# Mutations in a helical minibinder against a phosphohexomutase domain

An arginine stood out from a β-sheet in the binding site, within reach of both helices that the binder laid against it. It belonged to the alpha-D-phosphohexomutase C-terminal domain-containing protein of Aphanomyces astaci, the target of this 82-residue minibinder. Nothing here was measured: the structures were predicted, and every binding outcome was inferred from them.

Target sequence: MVNIGVCAAAVFAEMATQLKKDGGGTVYMHLQQLYATYGHFVTQNHYVKCYSPSTVQLIFDRLRNQGHYWHVVANKYAIKSIRDLSTGFDSAQPDCRAVLPQSSEMITYSFANGVVATLRTSGTEPKLKYYVESPGGQGLTRQQVADALQLQVAAIIHEMLQPELHHLERP

Starting binder: GARRAEARELLDYFRKVIDFMRETIRKAPSPGLQAILDGAEASYREHEARFRAAASEELVDNITLATLRFVNRFIAERKRLQ

Computed backbone of the complex, before any changes:
């Protein structure tokens, strides 16, 4: 019998591993019940190419907006909190100071709809990487979650990275 | 190559974050925070082992995600305990 703690762990671990089928429909049925209860956790990880360090700097300088980070994307996706591991800024902390070691360019946005997006640079490749995760919603199919996430990711790319303005390659 | 160098850099950052959080736990121990830290240590060992075998873009992305998820869980648990 699966308890509530196991159900939460299964949803939490969706991205890390995949299913092992034991030859019975019972395991498969339990997994479908977990998805129906906790939603389908969906991730979109990709990158755009940028060969100019100065362009990367312009993009991140704009995102930081002299410390007045933007709080909405596409006039639709409200940002609830921001953690900038490069500068140490964390809007969720009382003094806005992250209690973490500094990193190269890496900013994490937590959206009001539950989506979490991280933008980071590669130190060794001409890539701006994005990692966007959606916890899904109760009652939504995996495809519905994925479709909604794709729209939000497109908005993030268009407004935050501005690939047309900066001549970024979108593979 | 470039993927190996990036994976090394991200593993080193993951190590730094884990070590920083271990010091935080030492100042205010908690079974919940310790469990999260233990999970991160296991995750680090797993990704380091995969790094020794080969470096790939998938490994780079997985190390990044493991680090971010550890950070989010640790900070959330610490806030819950306040």

That arginine was target Arg120. Binder helix 1 ran along the target loops carrying Pro101 and Glu125, while helix 3 crossed the sheet near target Lys129 and Tyr131. Each variant was made from, and compared with, the template: the best design so far, initially the starting binder.

## A2L/L68Q

Binder Ala2 touched target Thr124 and Glu125, and Leu68 in helix 3 rested on target Thr118. Predicted affinity was lower. Leu2 kept the backbone hydrogen bond to Thr124, and Gln68 bonded to target Arg83 and Thr108, but binder Thr64 lost its bond to Arg120. The new polar contacts may not have repaid the loss of nonpolar packing.

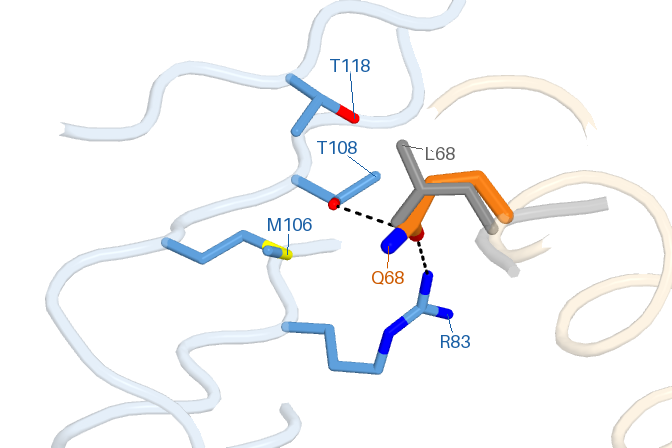
L68Q near target Arg83, Thr108 and Thr118, with the old side chain gray, the new one orange and target residues blue. Throughout, dashed lines are the polar contacts of just the one model drawn; a bond that most other predictions lack is treated as absent in the text.

## E57V/R69K

In helix 3, Glu57 formed salt bridges with target Lys127 and Lys129, and Arg69 with target Glu133. The modelled interaction got weaker. Neither replacement held a steady contact, and the binder shifted, plausibly for want of those charge pairs.

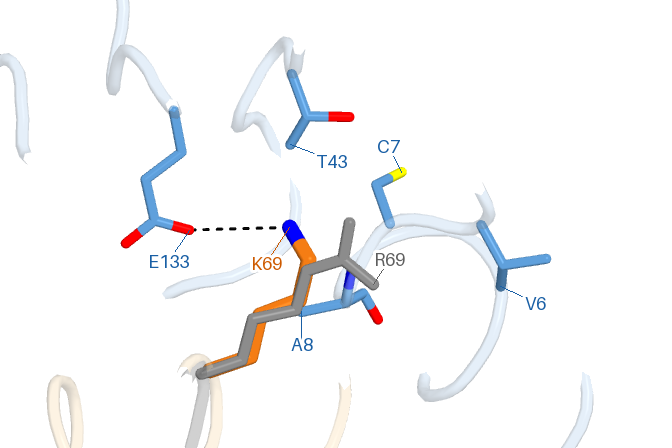
R69K near target Cys7, Thr43 and Glu133, with the old binder laid onto the new pose.

## Y13F/T64F

Binder Tyr13 hydrogen-bonded to the backbone of target Pro101, and binder Thr64 to target Arg120. Removing both hydroxyls was predicted to impair binding. In a shifted pose, both phenylalanines reached target Met106, but added packing apparently did not replace the directional bonds.

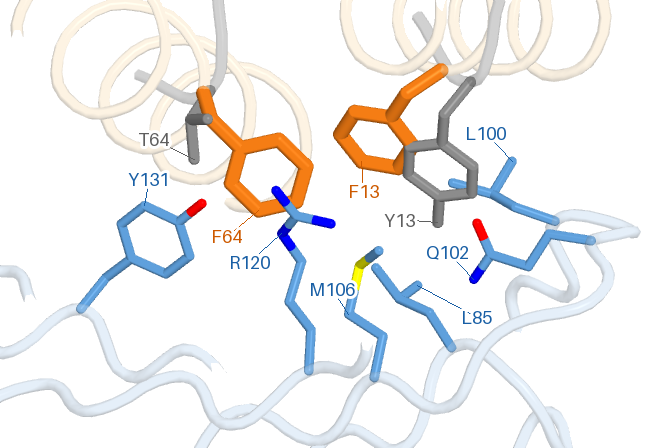
Y13F/T64F near target Leu100, Met106, Arg120 and Tyr131, with the old binder laid onto the new pose.

## A2P/T64N

The backbone of binder Ala2 bonded to target Thr124, while binder Thr64 engaged target Arg120 and Tyr131. This variant had lower predicted affinity. Pro2 preserved the backbone bond, whereas Asn64 kept only the Tyr131 contact, making the lost Arg120 bond a likely cost.

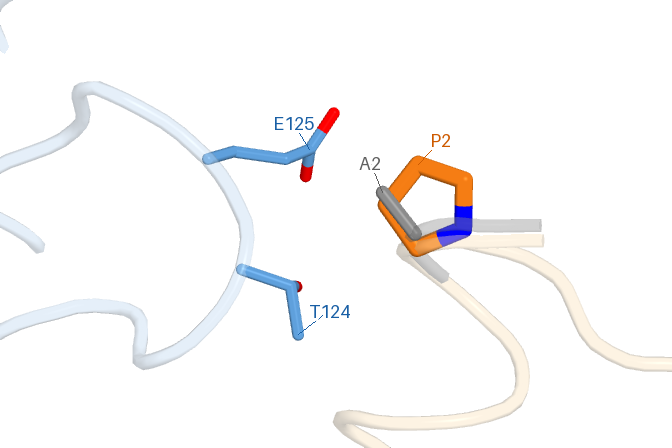
A2P beside target Thr124 and Glu125.

## L10Q/K16L

In helix 1, Leu10 lay against target Arg120, and Lys16 grazed target Pro101. The pair was predicted to improve binding, and the variant became the template. Gln10 stayed on Arg120, perhaps a better neighbour for a charged group, and Leu16 settled on Pro101. Neither mutation was tested alone.

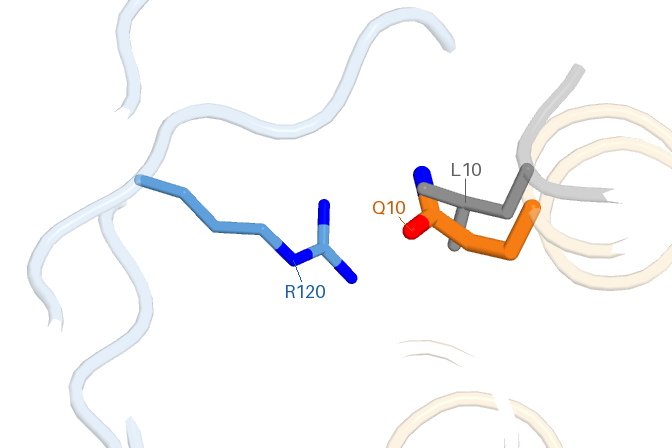
L10Q beside target Arg120.

## Q10N/F20Y

Binder Gln10 contacted target Arg120, and binder Phe20 covered target Val99, Leu100 and Pro101. Predicted affinity was lower. The shorter Asn10 scarcely reached Arg120, and Tyr20 only skimmed the loop, suggesting that its hydroxyl suited this nonpolar patch poorly.

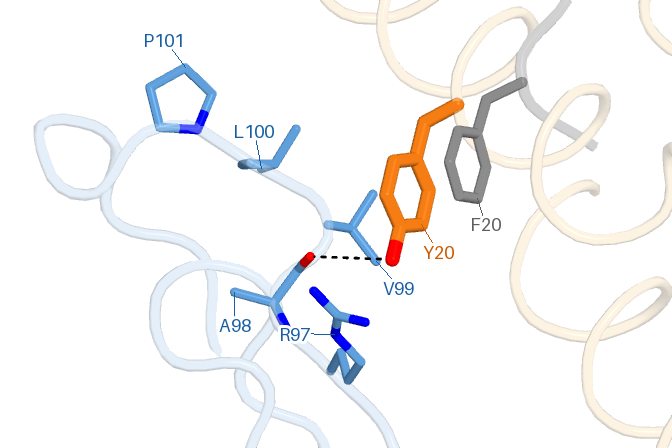
F20Y beside the target loop from Arg97 to Pro101.

## D61Q/R69L

Asp61 in helix 3 formed a salt bridge with target Lys129 and a hydrogen bond with target Tyr131. In this template, binder Arg69 leaned on target Val6. The mutations were predicted to be severely damaging. The binder could not be placed reliably, so new contacts were unknown, but losing the charge opposite Lys129 was a plausible cause.

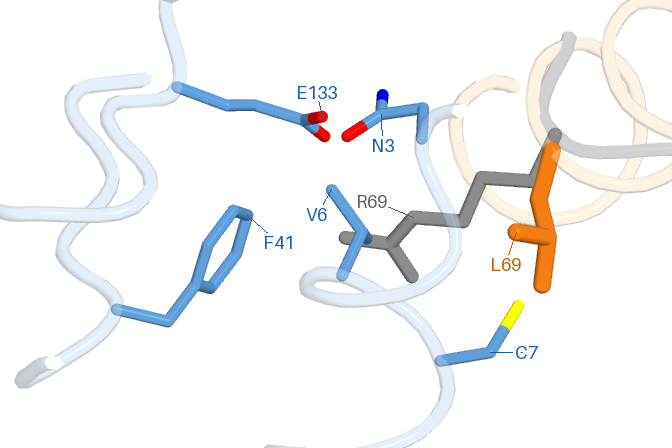
R69L near target Val6, Cys7 and Glu133, with the variant laid onto the template's pose.

## L68P/R69V

Binder Leu68 sat on target Met106 and Thr118, and binder Arg69 on target Val6. The modelled interaction got much weaker. No dependable binding geometry emerged. Proline lacks the backbone hydrogen that a helix needs and may have distorted helix 3.

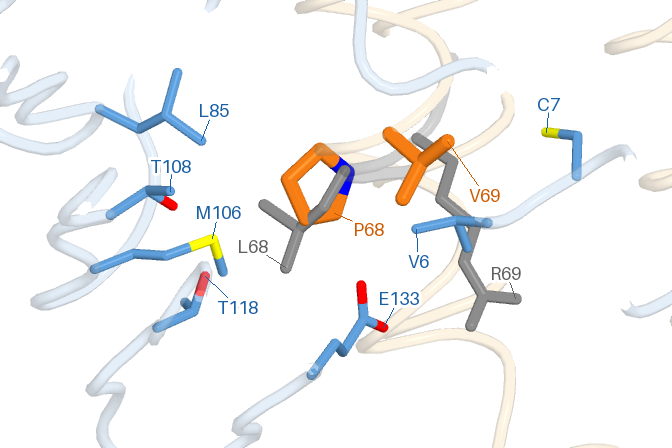
L68P/R69V near target Val6, Met106 and Thr118, with the variant laid onto the template's pose.

## E6H/R69Q

Glu6 in helix 1 paired with target Arg120 and Lys129 and bonded to target Ser122, while binder Arg69 touched target Val6. Predicted affinity was far lower. The binder moved, with His6 bonding to target Ser122 and Glu125 and Gln69 making only glancing contacts. A mostly neutral histidine probably could not stand in for the lost salt bridges.

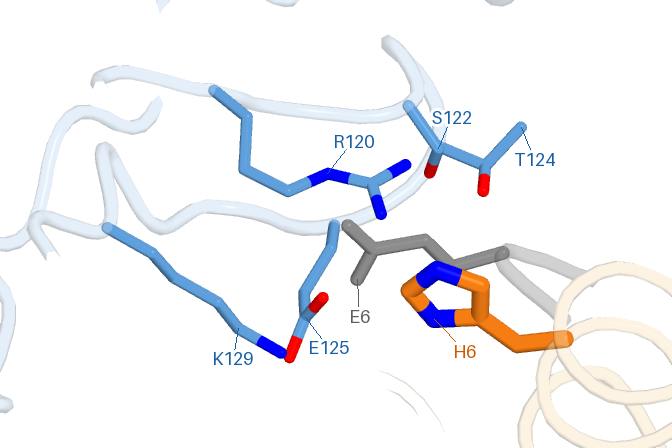
E6H among target Arg120, Ser122, Glu125 and Lys129.

## L16W/E57Q

Binder Leu16 rested on target Pro101, and binder Glu57 bridged target Lys127 and Lys129. These mutations were predicted to impair binding greatly. The binder's position became uncertain. Neutralizing Glu57 may have been costly, as E57V/R69K also suggested, although the bulky tryptophan could have contributed.

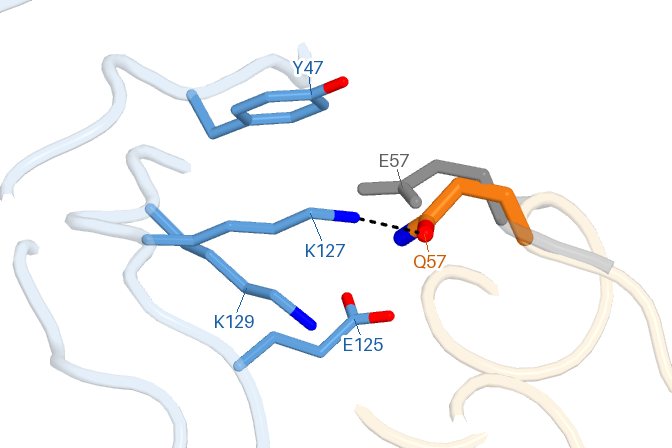
E57Q near target Tyr47, Glu125, Lys127 and Lys129.

## A5P/L16I

In helix 1, Ala5 touched target Thr124, and Leu16 target Pro101. The modelled interaction got weaker. Pro5 kept its contact, but Ile16 moved to target Val99, binder Tyr13 lost its bond to Pro101, and binder Phe20 left target Leu100 and Pro101. Either proline or the β-branched isoleucine may have disturbed how the helix met this loop.

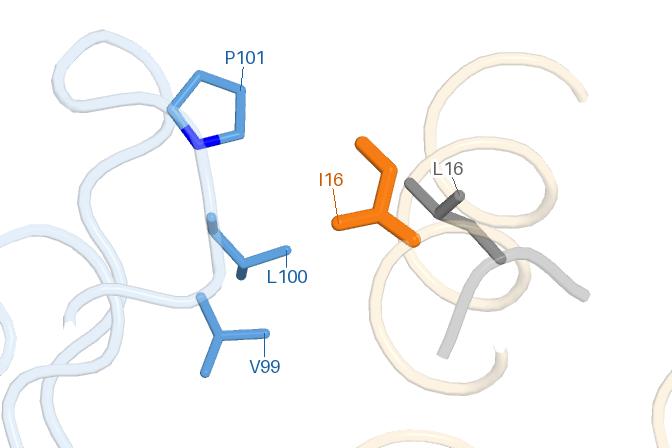
L16I beside target Val99, Leu100 and Pro101.

## D61R/T64Y

Binder Asp61 and Thr64 both contacted target Tyr131 and held target Lys129 and Arg120, respectively. Predicted affinity was much lower. No trustworthy pose remained to inspect, but arginine would have brought positive charge toward Lys129, and tyrosine may have crowded the sheet.

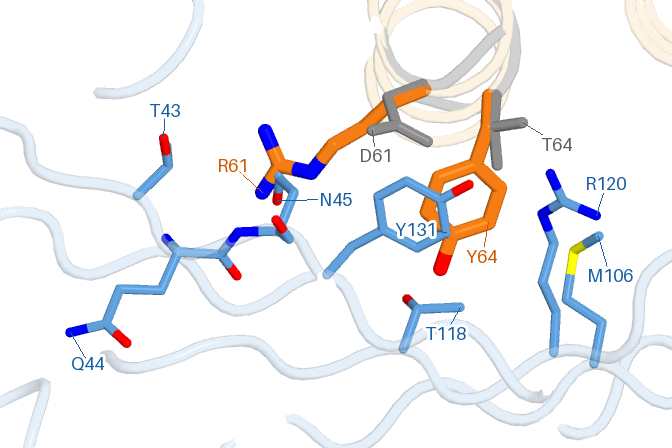
D61R/T64Y near target Asn45, Arg120 and Tyr131, with the variant laid onto the template's pose.

## A5L/R69A

Binder Ala5 lay on target Thr124, and binder Arg69 on target Val6. The pair was predicted to be tolerated, with essentially no change, and the template was kept. Leu5 still touched Thr124, and Ala69 met target Cys7. Arg69 thus seemed dispensable here, hinting that earlier losses owed more to the mutations paired with it.

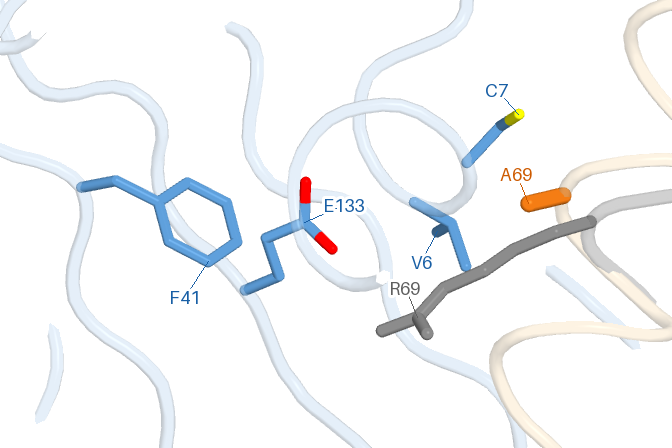
R69A near target Val6, Cys7, Phe41 and Glu133.

## A5T/D61M

Binder Ala5 contacted target Thr124, while binder Asp61 engaged target Lys129 and Tyr131. The modelled interaction got far weaker. New contacts could not be assigned with confidence. Every variant lacking Asp61 had now fared alike despite different partner mutations, pointing to its carboxylate as an anchor.

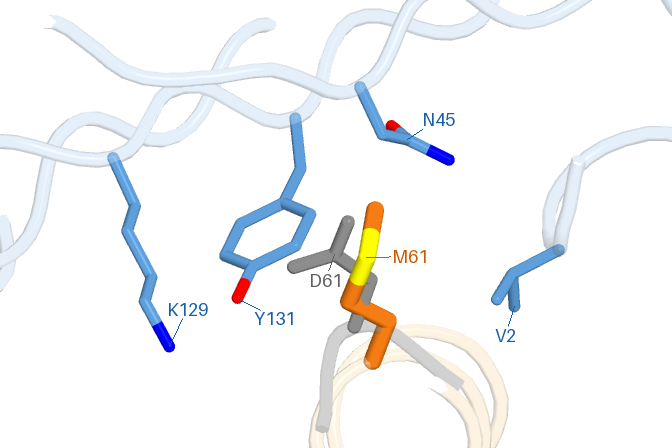
D61M near target Asn45, Lys129 and Tyr131.

## R3L/I75L

Arg3 in helix 1 sat close to the like charge of target Lys127, and Ile75 in helix 3 touched target Arg83. Predicted affinity was higher, and this variant became the template. Leu3 lay against target Glu125 and Leu75 against target Leu100, while binder Asp61 gained a bond to target Asn45. Relieved repulsion, better nonpolar packing or both could explain the gain.

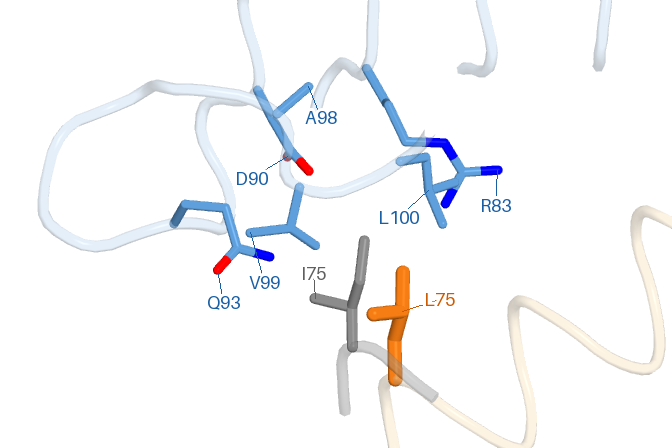
I75L near target Arg83, Val99 and Leu100.

## L16K/V71A

Binder Leu16 rested on target Pro101, and Val71 in helix 3 on target Leu100. Restoring the lysine and trimming the valine was predicted to be advantageous, and both mutations entered the template. Each residue kept the same partner, so the contacts did not explain the gain. Leucine at position 16 was apparently not required.

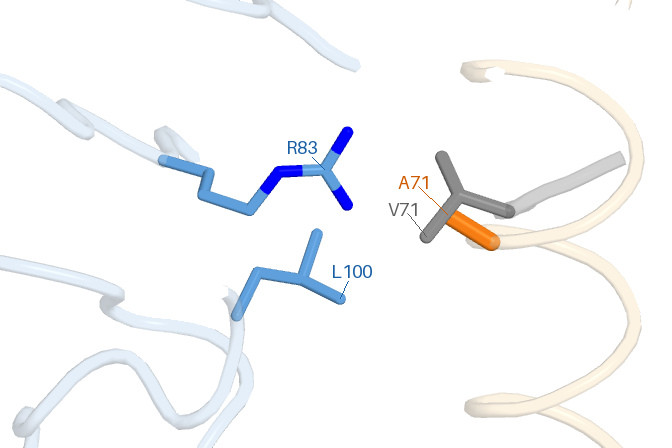
V71A near target Arg83 and Leu100.

## T64L/R69H

Binder Thr64 bonded to target Arg120, and binder Arg69 now engaged target Cys7, Thr43 and Glu133. Predicted affinity was lower. Leu64 touched Arg120 and Tyr131 without the hydrogen bond, and His69 only brushed target Ala10. Lost polar contacts at either position may have been responsible.

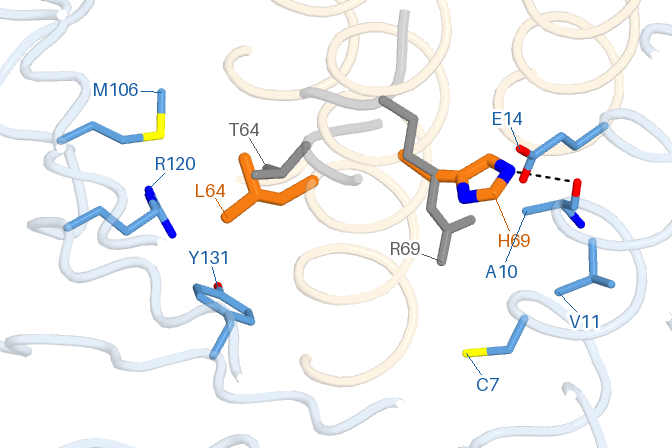
T64L/R69H near target Cys7, Ala10, Arg120 and Tyr131.

## The best design and what the predictions favored

The best design carried R3L/L10Q/V71A/I75L relative to the start. Its predicted affinity was far higher, and its interface was modelled with confidence.

Final binder: GALRAEAREQLDYFRKVIDFMRETIRKAPSPGLQAILDGAEASYREHEARFRAAASEELVDNITLATLRFANRFLAERKRLQ

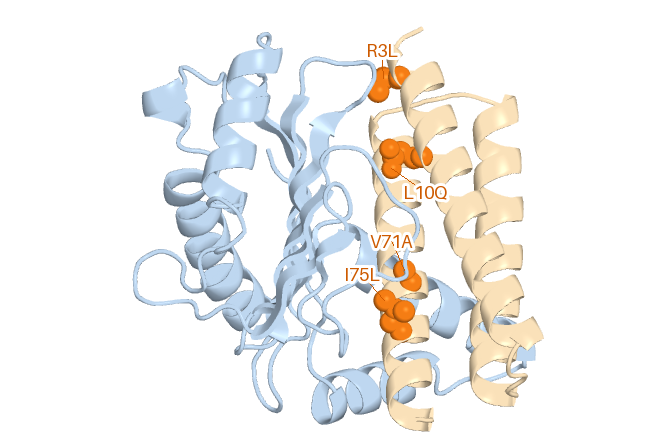
The final complex, with the target pale blue, the binder pale orange and side chains that differ from the start as orange spheres.

Because mutations came in pairs, preferences at single positions remained inferences. The predictions favored acidic binder residues, Glu6, Glu57 and especially Asp61, facing the basic cluster of target Arg120, Lys127 and Lys129. They also favored hydrogen bonds from binder Thr64 to target Arg120 and from binder Tyr13 to the backbone of target Pro101, with binder Gln10 alongside Arg120.

Around this polar core, the preferred binder side chains were nonpolar: Phe20, a small Ala71 and Leu75 on the target's Leu100 loop, Leu68 on target Met106 and Thr118, and Leu3 beside target Glu125. Binder positions 5, 16 and 69 allowed some variation. The predictions argued against removing the acids, placing positive charge near the target's lysines, trading hydrogen bonds for bulk, adding a hydroxyl to Phe20 or putting proline within the helices.